Mutations in an antibody Fv against a DUF3263 protein

The target is a DUF3263 domain-containing protein from Pseudoclavibacter: MINARARALLEFEAANPGRDLPKLDKIRRLGLTPEGYESRLEQLVADVDVMAEYPELVYRYWNQRRENGSRR

The starting Fv, numbered sequentially along each chain (H: marks heavy, L: light, and target residues have no prefix): VH: EVQLVQSGAEVKKPGESLKISCKGSGYIFTEALTGWVRQMPGKGLEWMGIINAEKNVIRYSPSFQGQVTISADKSITTAYLQWSSLKASDTAMYYCARYEFSPGQLKADLWGQGTLVTVSS VL: DIVMTQTPLSSPVTLGQPASISCRSSQSLTRSNGVRQLSWLQQRPGQPPRLLIYEGSKRFSGVPDRFSGSGAGTDFTLKISRVEAEDVGVYYCMQGLVNPNTFGGGTKVEIK

Backbone model:
Amino acid sequence: MINARARALLEFEAANPGRDLPKLDKIRRLGLTPEGYESRLEQLVADVDVMAEYPELVYRYWNQRRENGSRR
Amino acid sequence: EVQLVQSGAEVKKPGESLKISCKGSGYIFTEALTGWVRQMPGKGLEWMGIINAEKNVIRYSPSFQGQVTISADKSITTAYLQWSSLKASDTAMYYCARYEFSPGQLKADLWGQGTLVTVSS
Amino acid sequence: DIVMTQTPLSSPVTLGQPASISCRSSQSLTRSNGVRQLSWLQQRPGQPPRLLIYEGSKRFSGVPDRFSGSGAGTDFTLKISRVEAEDVGVYYCMQGLVNPNTFGGGTKVEIK
């Protein structure tokens, strides 16, 4: 089950998929450091309910981390 | 060679403990999820739960929460289903399934051969 | 939990004739991006389930093209255009939208 705070962060990531300066500014305006945001996102993408409900986001996240070797 | 191989059939008495296994091979175990499904004799399929073995994150069906334990040992690419105290109503075939991730959904695209568990006095 | 209702319970079919299996869900399985979180499984006698169709209509690798899936929202259909002897078994729909995943009650296809 995904709580409202977790859902809000997931919706933000879905709407802001890059790592550009405007996104980093938005993250700071939410009261988070870029590192804190990444830590929370990393926890969420491991959650099996998040994997079921946000598969495109989780798939993109894992692809960025796995590179060509792990996909072969 | 991509396969899930389950432990052999079990005949047990009520009150005994049991741990059955599901070994994945031919794929990167920690990049997929492993689920467990029960099929009672002559009945349909029932989803029991699923594990992310990389992070040890588990979701149980409400019907099975507190009734079984799902676990994994990623070093030997094996998922487990266990009971602390079996009941006669636990008599069933138990399947494990690999959930391969795709952008649209998790797919239960590979199934183990099943483990028949018989619990009788 | 999402309730999945399959009809018919049993579908006796003459070899070479079509079969059609219906699955309804208690809530939409189609996400806002159009992706349908519905799979079809086949379980031949004495065998484990195997994946036939995912995302409502996509055939899994190695599945013959006589199997097709259609539908959206709460109503989905599996069709076998020409039933062969090897198609005998029980077919299940399965939703993957949320945990717990849930299955339809199954439809037995048998040769009349």

Every structure and every effect on binding described here is a computational prediction, plausible but never measured.

1. What happens when H:E31W in CDR-H1, H:F101Y in CDR-H3 and L:N99H in CDR-L3 are made together?

Result: Predicted binding is weaker, so the starting Fv remains the parent sequence. In the parent, H:E31 forms a salt bridge with R66, H:F101 lies against M51, V58 and Y59, and L:N99 hydrogen-bonds to D49 and the V48 backbone. The mutant cannot be placed reliably on the target, so its contacts are unknown. Removing the charge facing R66 may hurt, but no single mutation can be blamed.

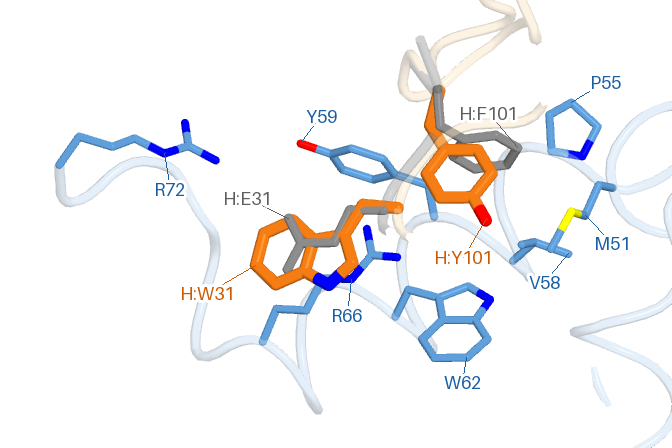
H:F101Y and H:E31W, with old side chains in gray, new ones in orange, and target residues including M51, V58, Y59 and R66 in blue. Each close-up shows one of several predicted models, with close polar atoms joined by dashes; the text counts only contacts that most of the models share.

2. What does H:V57N do in CDR-H2?

Result: Predicted affinity rises sharply, and the mutation joins the parent sequence. Valine only grazes A46, D47 and V48, whereas asparagine rests against D47 and V48 and hydrogen-bonds to the V48 backbone. The gain probably comes from an amide that engages an accessible main-chain group, which valine's side chain cannot do.

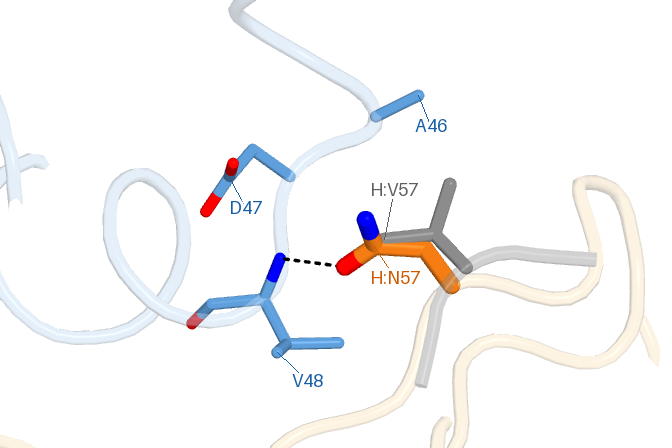
H:V57N with target residues A46, D47 and V48.

3. How does H:F101L in CDR-H3 fare?

Result: The mutant is predicted to bind more tightly and becomes the parent sequence. Phenylalanine contacts M51, P55, V58 and Y59, and leucine keeps all but M51. The contacts alone do not explain the gain, though a smaller, branched side chain may fit this hydrophobic patch more comfortably.

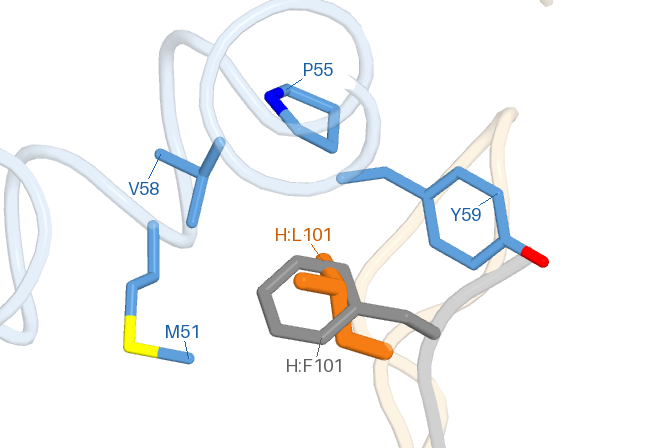
H:F101L with target residues M51, P55, V58 and Y59.

4. What is the effect of L:N99L in CDR-L3?

Result: Predicted binding is about the same, and the parent sequence stays. Asparagine's hydrogen bonds to D49 and the V48 backbone give way to leucine packing against V48, D49 and A52, which may be an even trade. Elsewhere, a main-chain hydrogen bond appears between H:P103 and E56.

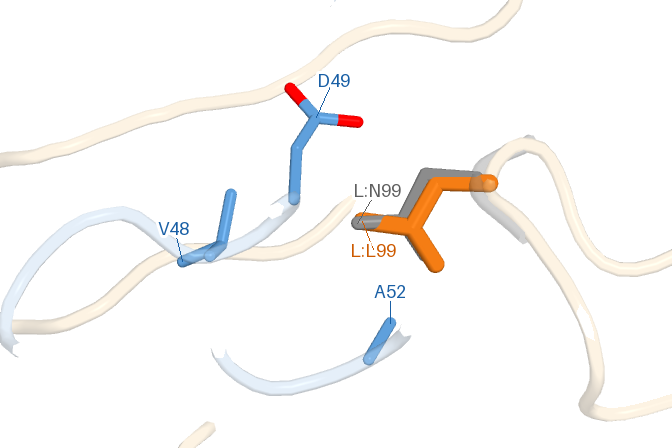
L:N99L with target residues V48, D49 and A52.

5. What follows from H:E54D in CDR-H2?

Result: The predicted effect is neutral, and the mutation is not kept. Neither acidic side chain holds a steady contact with the target, which probably explains why its length matters little. The backbone bond from H:P103 to E56 appears here too, without evident benefit.

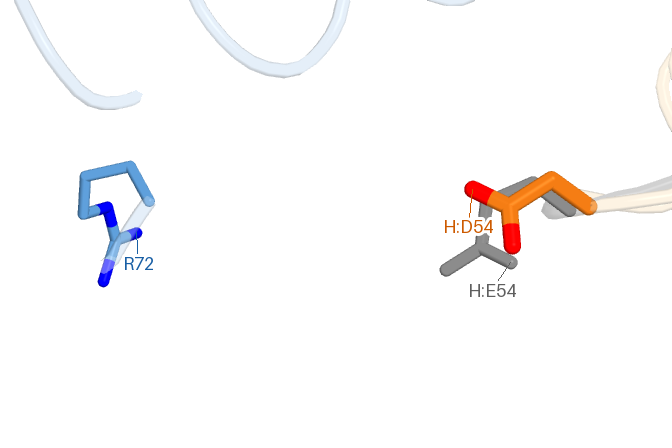
H:E54D with target residue R72.

6. How does the Fv respond to L:G96N in CDR-L3?

Result: Predicted affinity hardly moves, so glycine stays. Both residues only brush A52, suggesting that the added amide finds no useful partner. H:P103 again gains its backbone bond to E56.

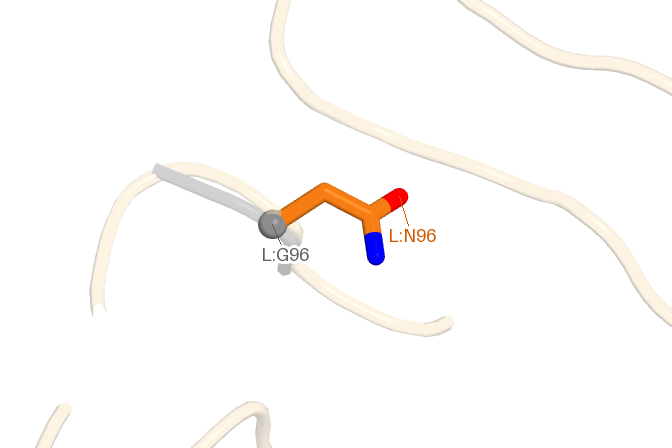
L:G96N, with no target residue near enough to be drawn.

7. What comes of combining H:P103A and H:L106F in CDR-H3 with L:N99L?

Result: The predicted effect is strongly negative, and the parent sequence is retained. H:A103 trades proline's packing against Y59 for a backbone hydrogen bond to R66. H:F106 contacts M51 as leucine does, while L:L99 lacks asparagine's bonds to V48 and D49 and rests only on A52.

The Fv shifts on the target, bringing H:K55 against D47 and H:R59 against V48 and A52, and pulling H:L101 off P55, V58 and Y59. Losing that hydrophobic patch is a likely cost. Since L:N99L alone is neutral in step 4, suspicion falls on the heavy-chain mutations or on the combination.

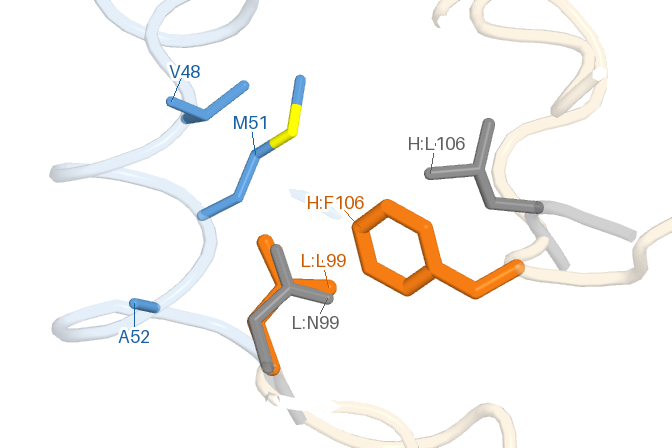
L:N99L and H:L106F with target residues V48, M51 and A52, the old binder overlaid on the new pose.

8. What do H:K55F in CDR-H2, H:S102T in CDR-H3 and L:L97G in CDR-L3 do together?

Result: This variant is expected to be a stronger binder, and all three mutations enter the parent sequence. H:F55 keeps lysine's contact with A46 and also reaches W62. Before and after mutation, H:102 only skims P55 and Y59, as L:97 does A52 and E53.

Elsewhere, H:L101 picks up M51 and H:P103 bonds to the E56 backbone, while H:N57 loses its packing against V48 and L:N33 its hydrogen bond to E56. An aromatic ring meeting tryptophan is a plausible source of the gain, but this step does not isolate it.

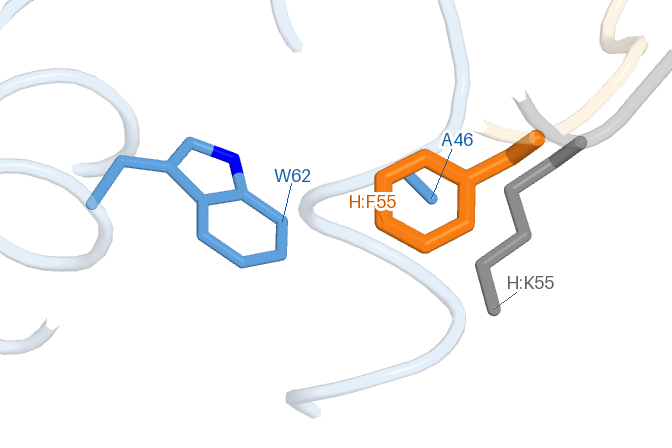
H:K55F with target residues A46 and W62.

9. What does L:V98I change in CDR-L3?

Result: Predicted binding is essentially unchanged, and valine is retained. Either side chain sits against E53, so the extra carbon seems to add little beside this charged residue.

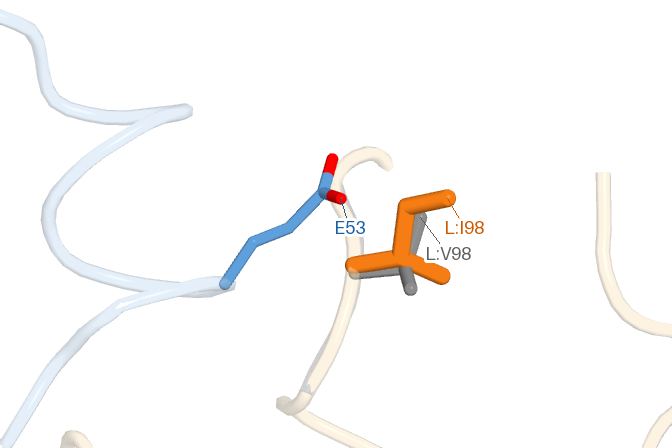
L:V98I with target residue E53.

10. How does L:N99L fare in the current parent sequence?

Result: Predicted affinity stays level, and asparagine remains. As in step 4, hydrogen bonds to V48 and D49 are exchanged for packing against V48, D49 and A52. The position appears to accept either a polar or a nonpolar side chain of this size.

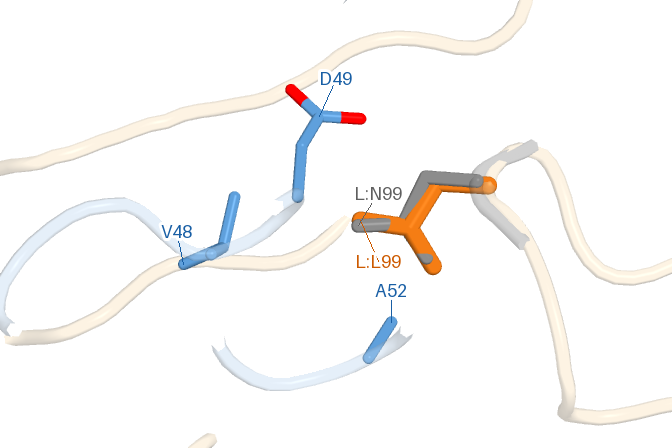
L:N99L with target residues V48, D49 and A52.

11. What is the effect of H:Q105R in CDR-H3?

Result: The Fv is predicted to bind more weakly, so the mutation is dropped. Glutamine and arginine both make only glancing contact with P55. However, H:L101 loses M51 and H:P103 loses its backbone bond to E56, while L:N33 regains its hydrogen bond to E56. The longer, charged side chain may unsettle the loop, but its own contacts do not explain the decline.

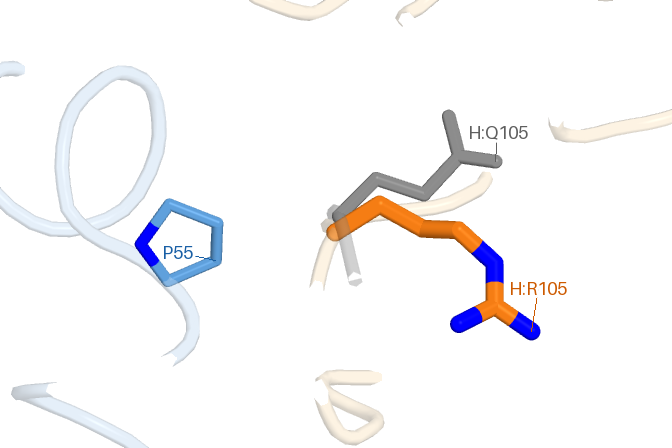
H:Q105R with target residue P55.

12. What happens with H:R59Y in CDR-H2, L:R31N in CDR-L1 and L:V98Y in CDR-L3?

Result: Predicted affinity falls, and none is carried forward. H:Y59 still lies against D49 but cannot form arginine's salt bridge. L:R31 hydrogen-bonds to the backbone of A52 and E53 and leans on E53 and P55, whereas the shorter asparagine scarcely reaches E53 and P55. L:Y98 keeps valine's contact with E53, and L:N33 gains packing and a hydrogen bond with E56. Removing arginines from an acidic surface is the likely cost, although the mutations' separate shares are unknown.

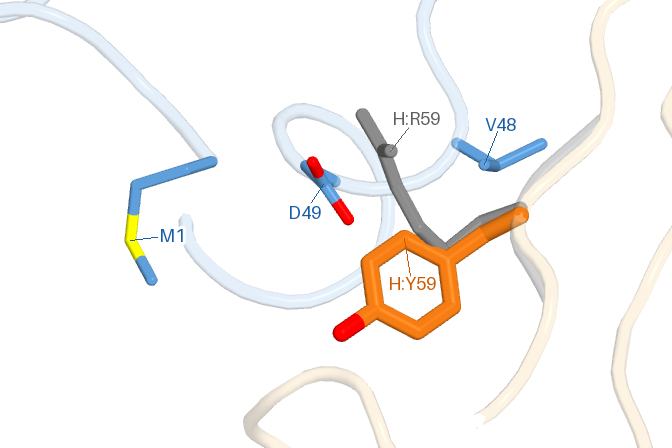
H:R59Y with target residues M1, V48 and D49.

13. How do H:Q105S and H:A108V in CDR-H3 behave alongside L:V98I?

Result: The predicted effect is neutral, leaving the parent sequence in place. H:105 still only grazes P55, H:108 has no lasting target contact in either form, and L:98 stays against E53. H:N57 regains packing with V48 and L:N33 its bond to E56, while H:L101 loses M51 and H:P103 its bond to E56. The same losses occur in step 11, so they may not fully account for that outcome.

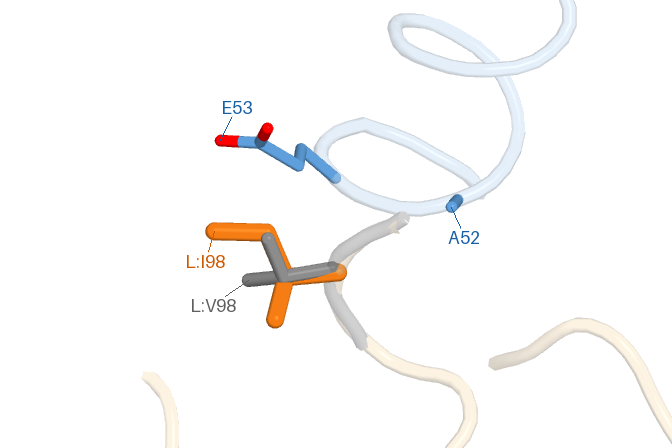
L:V98I with target residues A52 and E53.

14. What does H:F55Y do in CDR-H2?

Result: The mutant is expected to bind about as well as the parent sequence, which keeps phenylalanine. Both rings lie against A46 and W62, and the added hydroxyl seems to be tolerated without contributing.

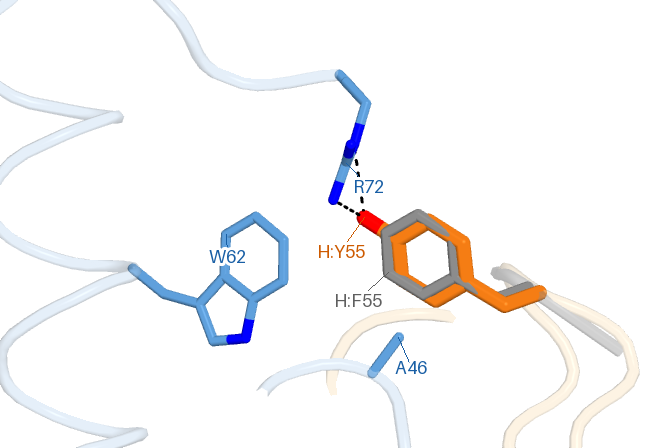
H:F55Y with target residues A46, W62 and R72.

15. What follows from L:G97P in CDR-L3?

Result: Predicted binding is much weaker, and glycine stays. Glycine lightly touches A52 and E53, and proline only A52, but the neighbors change more. L:V98 comes off E53, L:N99 loses its bond to the V48 backbone, and H:L101 loses M51. H:R59 gains a salt bridge with D47 and packing against V48, apparently without compensating. Proline's restricted backbone probably reshapes CDR-L3.

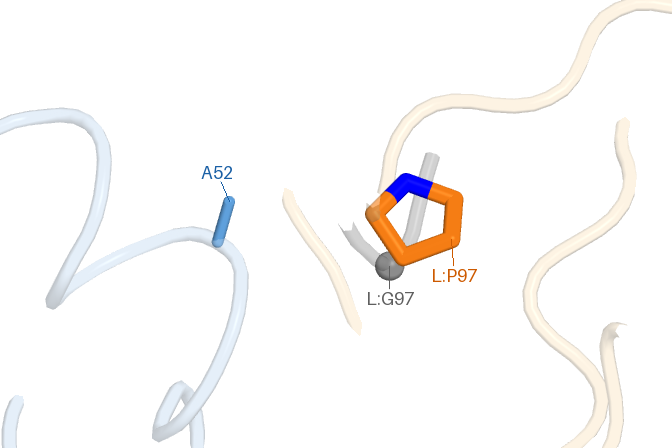
L:G97P with target residue A52.

The best design of the series carries H:K55F, H:V57N, H:F101L, H:S102T and L:L97G, and is predicted to bind far more tightly than the starting Fv: VH: EVQLVQSGAEVKKPGESLKISCKGSGYIFTEALTGWVRQMPGKGLEWMGIINAEFNNIRYSPSFQGQVTISADKSITTAYLQWSSLKASDTAMYYCARYELTPGQLKADLWGQGTLVTVSS VL: DIVMTQTPLSSPVTLGQPASISCRSSQSLTRSNGVRQLSWLQQRPGQPPRLLIYEGSKRFSGVPDRFSGSGAGTDFTLKISRVEAEDVGVYYCMQGGVNPNTFGGGTKVEIK

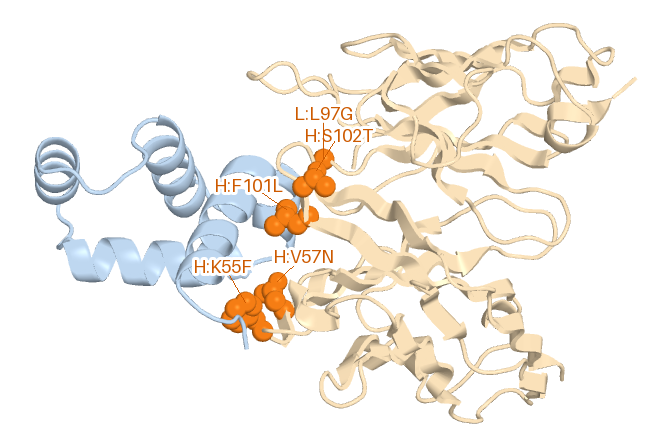
The final complex, with the target in pale blue, the binder in pale orange, and side chains that differ from the start as orange spheres.

What does this target want from a binder?

The predictions favor a hydrophobic center on a largely helical site, in an interface that is modelled with confidence. Leucine is preferred to phenylalanine at H:101, where it covers M51, P55, V58 and Y59. Around it, H:L33, H:I50 and H:L106 together cover V48, M51 and A52, and H:P103 meets Y59. At H:55, either phenylalanine or tyrosine reaches W62.

They also favor polar partners around that center. The clearest is asparagine at H:57, bonded to the V48 backbone. The best design keeps H:R59 paired with D49, H:E31 paired with R66, and L:R31 bonded to the A52 and E53 backbone, though these positions are only mutated in combination. L:99 accepts asparagine or leucine, and conservative changes at H:54 and L:98 make little predicted difference.

The predictions argue against proline at L:97, arginine at H:105, and the combinations that remove the charged contacts or pull H:L101 from its patch. Even a residue that hardly meets the target can lower predicted affinity, probably by moving the neighbors that do.